Changes to an antibody Fv modelled against a SiaC family protein

The target was a bacterial SiaC family regulatory phosphoprotein domain-containing protein.

Target sequence: MERLLIGASQKIPLVHMDADKGVIELKGRSTPEDTDKLFGPIIKWVEAYVNEAKPLTIVNFHFEYFNSSSTKALMRLINKMVALEKKDSYEIEINWLYFDEDMLEYGQDFEELSGLTFNFIESDYSNINFDLESY

Starting Fv, numbered sequentially along each chain: VH: QVQLQQSGAEVKKPGESLKISCEASGYTSRHLIIGWVRQMPGKGLEWMGIIYLRSSITRYSPPFQGQVTITADRSITTAYLEWSSLKASDTAMYYCARLDVVDGPLALDPWGQGTLVTVSS VL: DIQMTQSPDSLAVSLGERATINCESSQTLLSRIAEKSLLAWYQQKPGQPPKLLISWASTRASGVPDRFSGSGSGTSFTLTISSLQAEDVAVYYCQQSRGRRWTFGQGTRLEIK

Backbone model:
Amino acid sequence: MERLLIGASQKIPLVHMDADKGVIELKGRSTPEDTDKLFGPIIKWVEAYVNEAKPLTIVNFHFEYFNSSSTKALMRLINKMVALEKKDSYEIEINWLYFDEDMLEYGQDFEELSGLTFNFIESDYSNINFDLESY
Amino acid sequence: QVQLQQSGAEVKKPGESLKISCEASGYTSRHLIIGWVRQMPGKGLEWMGIIYLRSSITRYSPPFQGQVTITADRSITTAYLEWSSLKASDTAMYYCARLDVVDGPLALDPWGQGTLVTVSS
Amino acid sequence: DIQMTQSPDSLAVSLGERATINCESSQTLLSRIAEKSLLAWYQQKPGQPPKLLISWASTRASGVPDRFSGSGSGTSFTLTISSLQAEDVAVYYCQQSRGRRWTFGQGTRLEIK
């Protein structure tokens, strides 16, 4: 399946989803004007990927901020990833990168609601690589 | 339907080790989350901790951290509660229960039948 | 840690009458993601394991009779049995499922008056 790559803006996170590498990444800020336009393709991509996933899938979330509509869409996205954990042949590693306590608490809330396990990693938002060509 | 079957009652002496089990069946996925709950005689329910059967990752309630060990055998979908050295104060009923998440109640359902542990000299 | 306090500790109610059990938490149980309160109610009859009655403060579990209802939000919650039946004699527990460490209330014993 083709990778999904979207460059970041002040309203849209960087999105990098690569089935050949087993990588799913959302980084930056998420305050889209149309949440379904952003997250619809992302969720659909994951739904397809689950059927032919790599043995190990690495998921990286590194948000500086997201609005309430993005919070709900992100919960739906994370719930789709539960299917990866329910198949014996697949492993999922979810990394929740954060710099402030509020973002850490969001990660803990998502972890609890999904029943998945996250790795919580302190990382300054300046460490986000926004150079689309490096992907 | 998920069903949880616990091992039988135990009568032990202080200082002895013990390992009790909770076996899951009737599941559609072997990636279950199993919690342990203590109920001392005549007392209420106390949360002890959970284990994710897939990963063997555990989370303990602080009073139980270092007091018991929660383990799992993923190949037979079984969780264990272990003591290296039992105390008389460990006398209690021990329940396992599944944490039901993902479009579920985010609550304990179902529960095992319980394992009574009696520790006396 | 989030403290859970039930009231009363015990309650005697006549058959067919309304029973009310309260549960208070030391902190809000509202999930800002789910926009629902992370509170469950359990029933434990004599000699039996606990049984889930209510989740999300107000959602009745499958097979639970309509006479059981839960309400409340934030830090104050109520379990109501609209018309008490003999089989409802039990100890009732609330449980918060917010955060990393879950806690139960101390329990409320319900008896027939």

All structures and binding outcomes described here were computed, and none was measured.

Changing heavy-chain Ser29 to Thr left predicted affinity about the same. This CDR-H1 residue still lay against target Lys86 and added a hydrogen bond to its backbone, without evident benefit. The starting design remained the current lead.

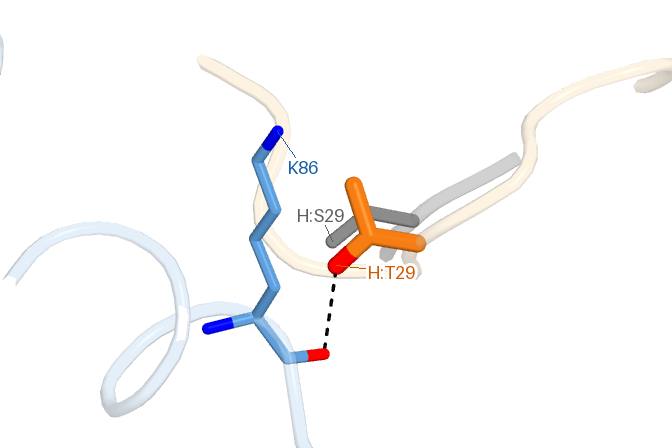
Heavy-chain Ser29 to Thr beside target Lys86, with the old side chain gray, the new one orange and the target blue. Each close-up shows one of several predicted models, with close polar atoms joined by dashes; the discussion ignores those that don't recur across predictions.

With heavy-chain Arg59 to Ser, Val102 to Glu and Leu106 to Phe, predicted affinity fell steeply. In CDR-H2, Ser59 gave up the salt bridge to target Glu111. In CDR-H3, Glu102 lost the packing against target Val82, while Phe106 pressed more closely on target Glu112 and Leu113. The lost charge pair may have outweighed the added packing, but the effects could not be separated. The mutant was discarded.

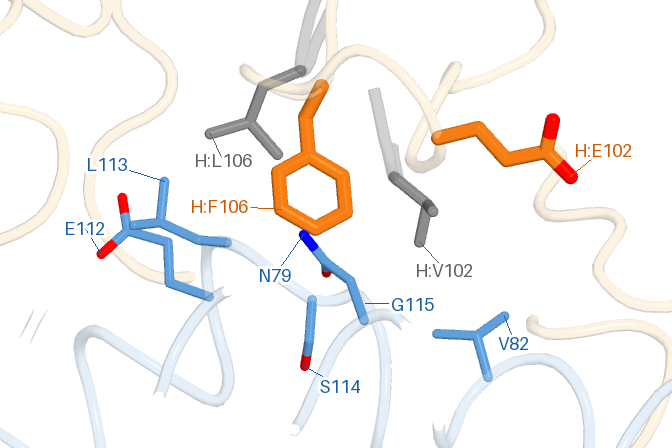
Heavy-chain Leu106 to Phe and Val102 to Glu, with target Val82, Glu112 and Leu113.

A mutant combining heavy-chain Ser55 to Asn with light-chain Leu38 to Val and Gly99 to Pro was superior by the score and became the current lead. Asn55 in CDR-H2 gained a hydrogen bond to target Thr117, and Val38 in CDR-L1 lost a marginal contact with target Leu113. Pro99 in CDR-L3 rested against target Gln108, Asp109 and Glu112, where glycine had only grazed Glu112. Proline may have filled space along this helix and stiffened the loop, although its contribution was not isolated.

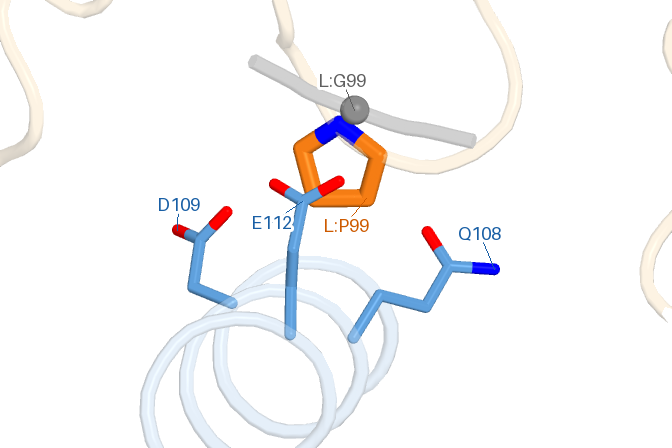
Light-chain Gly99 to Pro, with target Gln108, Asp109 and Glu112.

Heavy-chain Ile57 to Tyr, together with light-chain Ser97 to Arg and Arg100 to Phe, was predicted to weaken binding greatly. Tyr57 preserved the CDR-H2 contact with target Thr117. In CDR-L3, Arg97 gained a salt bridge to target Glu112, but Phe100 traded the bridge to target Glu111 for packing against Gln108. Light-chain Trp102 also lost its hydrogen bond to target Glu112. The new charge pair apparently could not offset these losses, and none of the changes was kept.

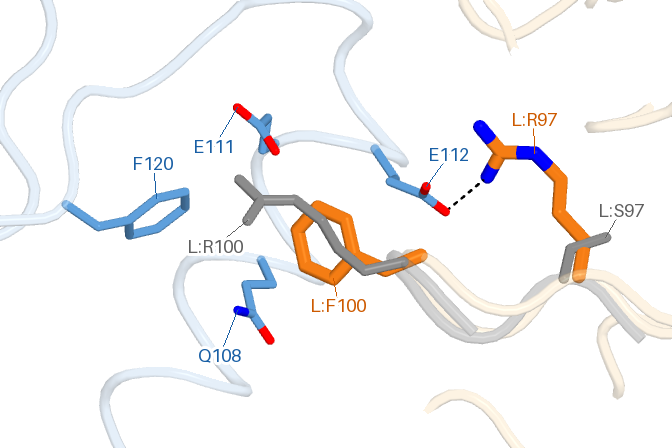
Light-chain Arg100 to Phe and Ser97 to Arg, with target Gln108, Glu111, Glu112 and Phe120.

Heavy-chain Val102 to Glu alone was level with the current lead by the score and was not adopted. Neither side chain held a steady contact with the target. This suggested that Glu102 had not driven the earlier decline, although the background had since changed.

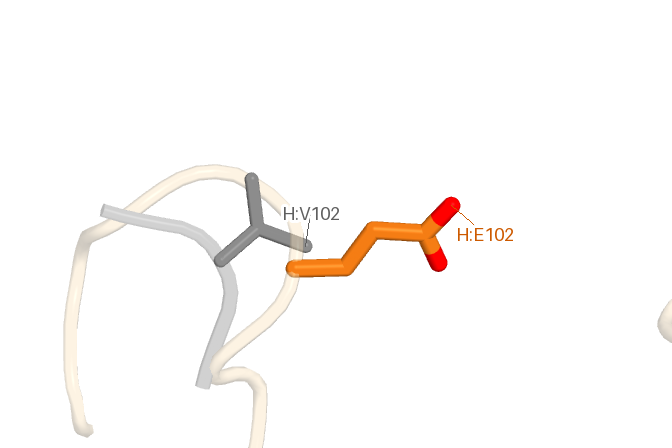
Heavy-chain Val102 to Glu, with no target residue near enough to draw.

When light-chain Ser31 was changed to Asn, the modelled interface improved. Serine at this CDR-L1 position had only brushed target Leu113. Asparagine fitted against target Asp109 and Leu113 and formed hydrogen bonds to the Asp109 backbone and to Glu112. Neighbouring light-chain Arg32 also gained a bond from its backbone to target Asp109. The longer amide side chain probably reached partners that serine could not, and this mutant became the current lead.

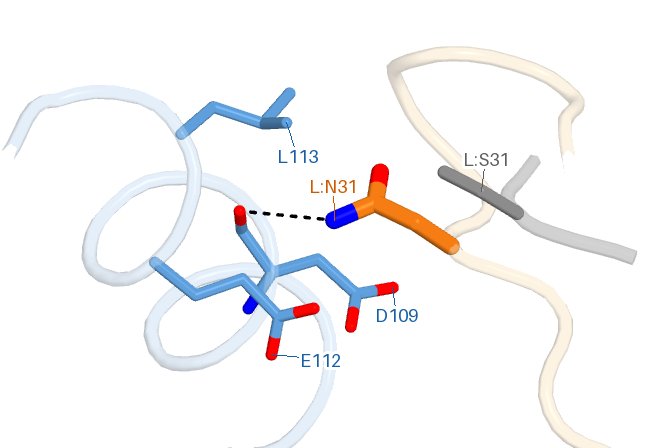
Light-chain Ser31 to Asn, with target Asp109, Glu112 and Leu113.

Heavy-chain Leu106 to Tyr was inferior by the score and was set aside. Tyrosine stayed against target Glu112 and added a hydrogen bond to its backbone, but packing was lost between heavy-chain Val101 and target Leu113, and between heavy-chain Arg30 and target Lys87. The bulkier ring may have shifted the fit.

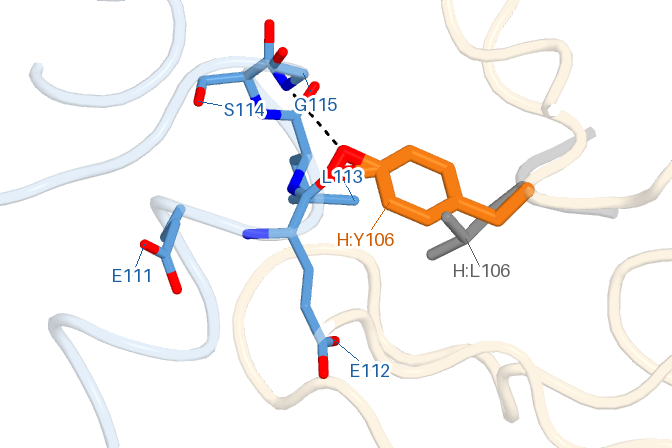
Heavy-chain Leu106 to Tyr, with target Glu111 through Gly115.

On changing heavy-chain Asn55 to Phe, light-chain Asn31 to Tyr and light-chain Glu35 to Gln, the modelled interface deteriorated severely. The mutant could not be placed reliably on the target, so its contacts were unknown. In the current lead, which was retained, Asn55 only skimmed target Thr117, whereas Asn31 bonded to target Asp109 and Glu112, and Glu35 in CDR-L1 paired with target Lys72. The light-chain changes were therefore the likelier causes.

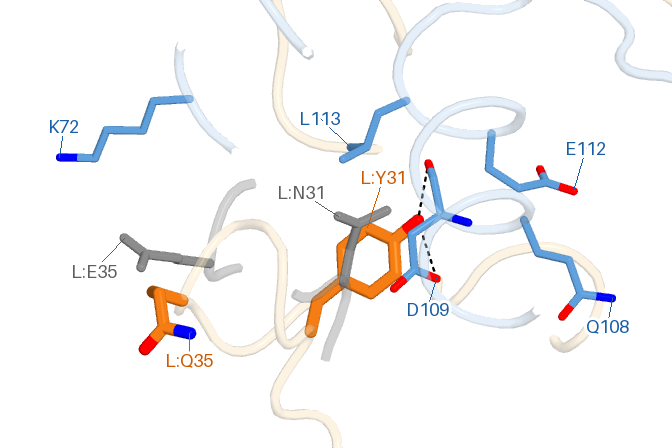
Light-chain Asn31 to Tyr and Glu35 to Gln, with target Lys72, Asp109, Glu112 and Leu113.

Heavy-chain Arg30 to Thr and Asp103 to Ser, with light-chain Ile33 to Val, left predicted affinity essentially unchanged and were not carried forward. Thr30 in CDR-H1 gave up salt bridges to target Glu85, Asp88 and Glu91 and bonds to the nearby backbone. Heavy-chain Arg54 perhaps compensated by bonding to the backbone of target Glu85 and Tyr90. Heavy-chain position 103 made no lasting contact in either form. Val33 in CDR-L1 lost target Tyr106 but still covered the hydrophobic patch around Met75, Phe110 and Leu113.

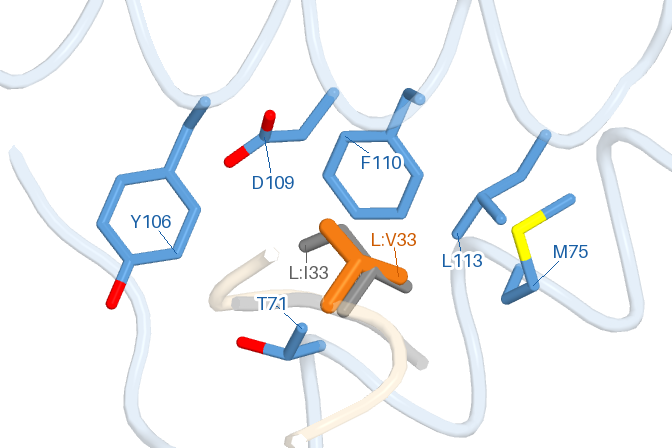
Light-chain Ile33 to Val, with target Thr71, Met75, Tyr106, Asp109, Phe110 and Leu113.

The mutant carrying heavy-chain Val101 to Ala and light-chain Arg98 to Tyr and Arg100 to Tyr was comparable by the score, so the current lead stood. Ala101 loosened the CDR-H3 contact with target Leu113 and Gly115, and Tyr98 in CDR-L3 lost salt bridges to target Asp109 and Glu112. Tyr100 replaced the salt bridge to target Glu111 with a hydrogen bond, which the earlier phenylalanine could not offer. New bonds elsewhere, including one from light-chain Trp102 to target Glu112, may have balanced the losses.

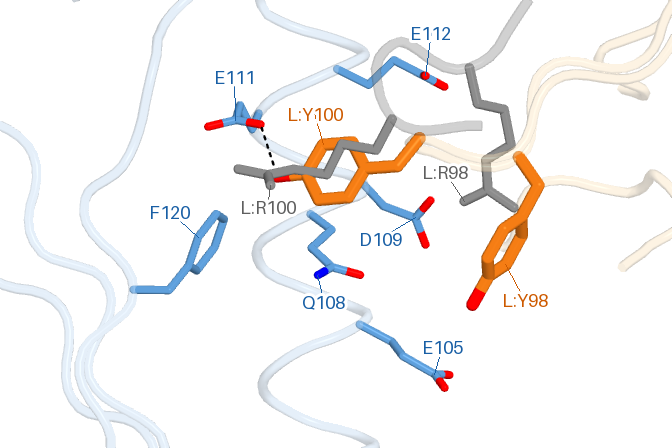
Light-chain Arg100 to Tyr and Arg98 to Tyr, with target Gln108, Asp109, Glu111 and Glu112.

Light-chain Arg32 to Asn, Ile33 to Val and Val38 to Phe were together predicted to weaken binding sharply and were rejected. No dependable bound arrangement emerged. Arg32 had formed salt bridges with target Asp102, Glu105 and Asp109, which neutral asparagine could not replace. Since Val33 had been tolerated in another mutant, the lost charge or the bulk of Phe38 seemed more likely to be responsible.

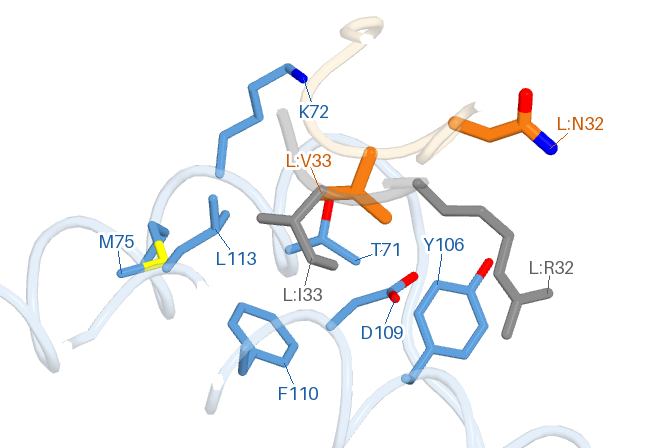
Light-chain Ile33 to Val and Arg32 to Asn, overlaid on the earlier design's pose, with target Met75, Tyr106, Asp109 and Phe110.

With light-chain Ala34 to Pro, Val38 to Leu and Arg98 to Asn, predicted affinity fell far below that of the current lead, which was kept. The mutant's placement was too uncertain to assign contacts. Ala34 had rested on target Leu113, and Arg98 had paired with target Asp109 and Glu112. Leu38 had been present at the start and Arg98 had proved replaceable in one mutant, so distortion of CDR-L1 by proline was a plausible but untested explanation.

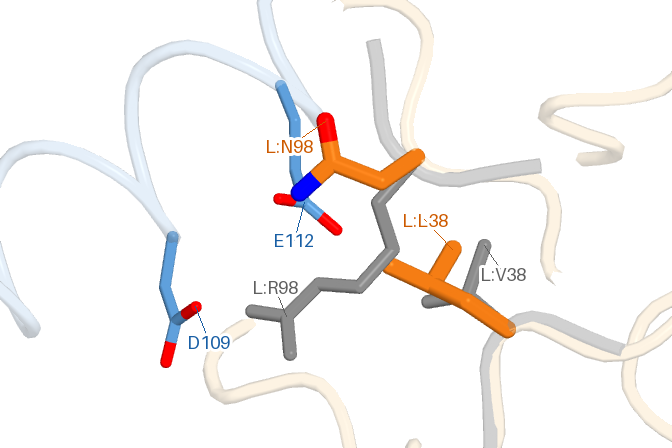
Light-chain Arg98 to Asn and Val38 to Leu, overlaid on the earlier design's pose, with target Asp109 and Glu112.

Heavy-chain Arg30 to Thr alone made little difference to predicted affinity and was not retained. Arginine's network between target Glu85 and Glu91 gave way to a hydrogen bond with the Lys86 backbone. Heavy-chain Arg54 again picked up the backbone of target Glu85 and Tyr90, supporting the idea that it could stand in for Arg30.

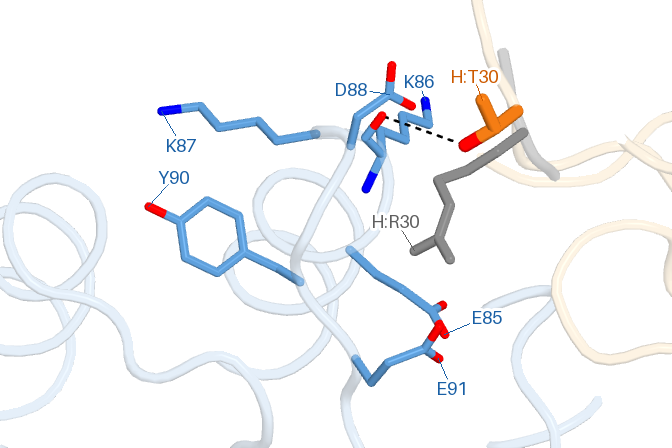
Heavy-chain Arg30 to Thr, with target Glu85, Lys86, Lys87, Asp88, Tyr90 and Glu91.

Light-chain Ile33 to Val, Ser97 to Leu and Pro99 to His were jointly predicted to strengthen binding, and all entered the current lead. Val33 kept the packing of isoleucine except at target Tyr106, and Leu97 made only glancing contact with target Glu112. Where proline had leaned on target Glu112, His99 bonded to it through its own backbone and added hydrogen bonds to target Gln108 and Asp109. These polar contacts offered a likely explanation, although histidine was not tested alone.

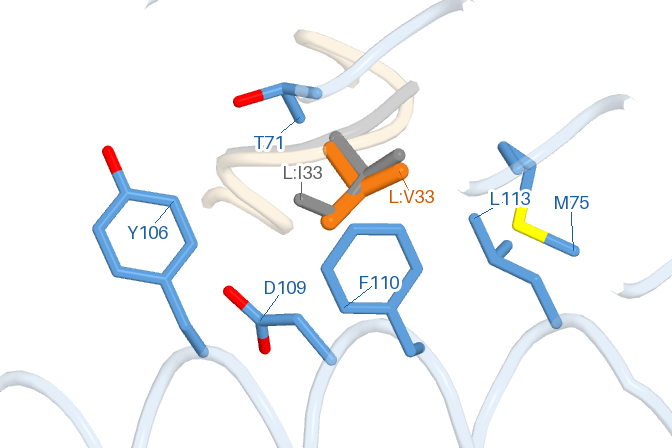
Light-chain Ile33 to Val, with target Thr71, Met75, Tyr106, Asp109, Phe110 and Leu113.

Light-chain Asn31 to Leu was far inferior by the score and was dropped. Leucine, similar in size, still lay against target Asp109 and Leu113 but lost the hydrogen bonds to Asp109 and Glu112. Light-chain Arg32 also lost its bond to the backbone of target Asp102. Filling the space was apparently insufficient without the amide.

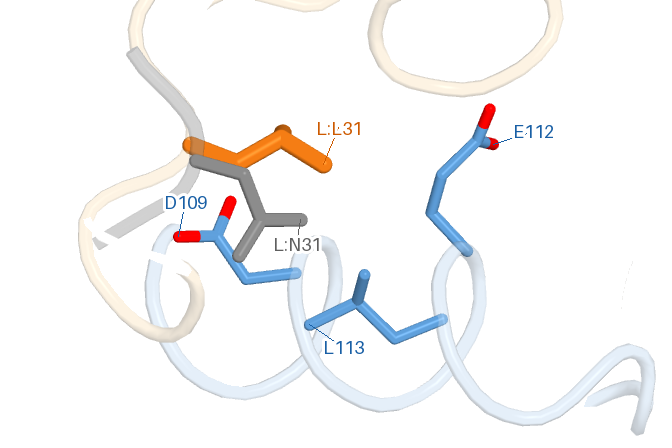
Light-chain Asn31 to Leu, with target Asp109, Glu112 and Leu113.

When light-chain Asn31 was changed to Ile, the modelled interface deteriorated greatly, and asparagine was retained. Isoleucine kept only the packing against target Asp109, while light-chain Arg32 lost hydrogen bonds to target Asp102 and Asp109. As with leucine, this suggested that the amide both engaged the helix and helped position the adjacent arginine.

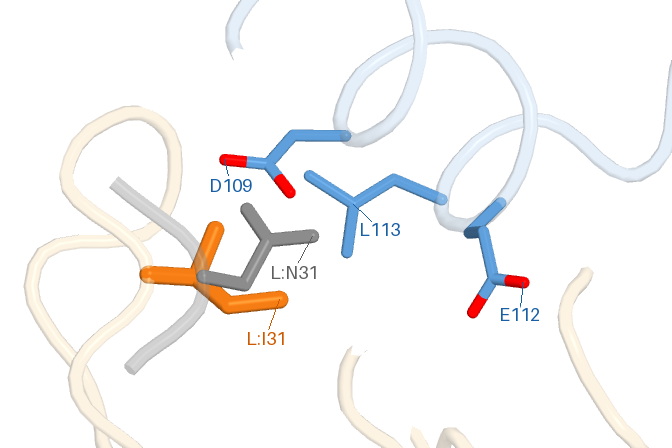
Light-chain Asn31 to Ile, with target Asp109, Glu112 and Leu113.

The best design overall carried heavy-chain Ser55 to Asn and light-chain Ser31 to Asn, Ile33 to Val, Leu38 to Val, Ser97 to Leu and Gly99 to His. It was far superior to the starting design by the score, and its interface was predicted with confidence.

Final Fv: VH: QVQLQQSGAEVKKPGESLKISCEASGYTSRHLIIGWVRQMPGKGLEWMGIIYLRNSITRYSPPFQGQVTITADRSITTAYLEWSSLKASDTAMYYCARLDVVDGPLALDPWGQGTLVTVSS VL: DIQMTQSPDSLAVSLGERATINCESSQTLLNRVAEKSVLAWYQQKPGQPPKLLISWASTRASGVPDRFSGSGSGTSFTLTISSLQAEDVAVYYCQQLRHRRWTFGQGTRLEIK

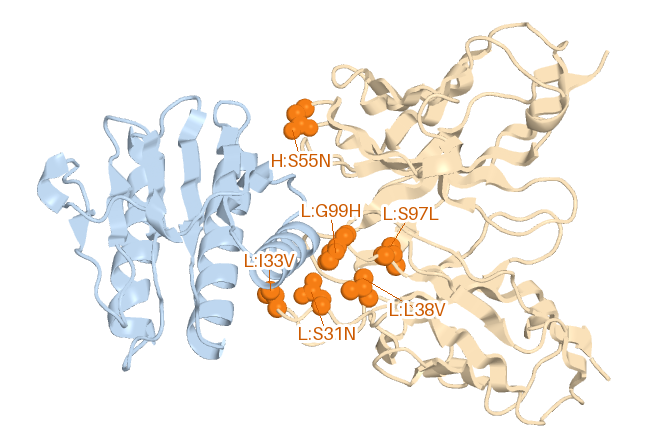
The final complex, with the target pale blue, the binder pale orange and side chains that differ from the start as orange spheres.

The predictions favored light-chain loops that met the target's acidic helix, from Asp102 to Leu113, with hydrogen bonds and positive charge. The clearest preference was for Asn at light-chain position 31. Contacts and combined changes also supported light-chain Arg32 beside target Asp102 and Glu105, Val or Ile at light-chain 33 on the hydrophobic patch, His at light-chain 99, and a side chain at light-chain 100 capable of polar contacts near target Glu111. Heavy-chain Arg30, His31 and Arg54 covered the region around target Glu85, although Arg30 could give way to Thr, and heavy-chain positions 29 and 102 also tolerated the single changes tried. The predictions disfavored hydrophobic replacements for light-chain Asn31, Tyr at heavy-chain 106 and, less certainly, combinations that removed light-chain Arg32 or put proline at light-chain 34.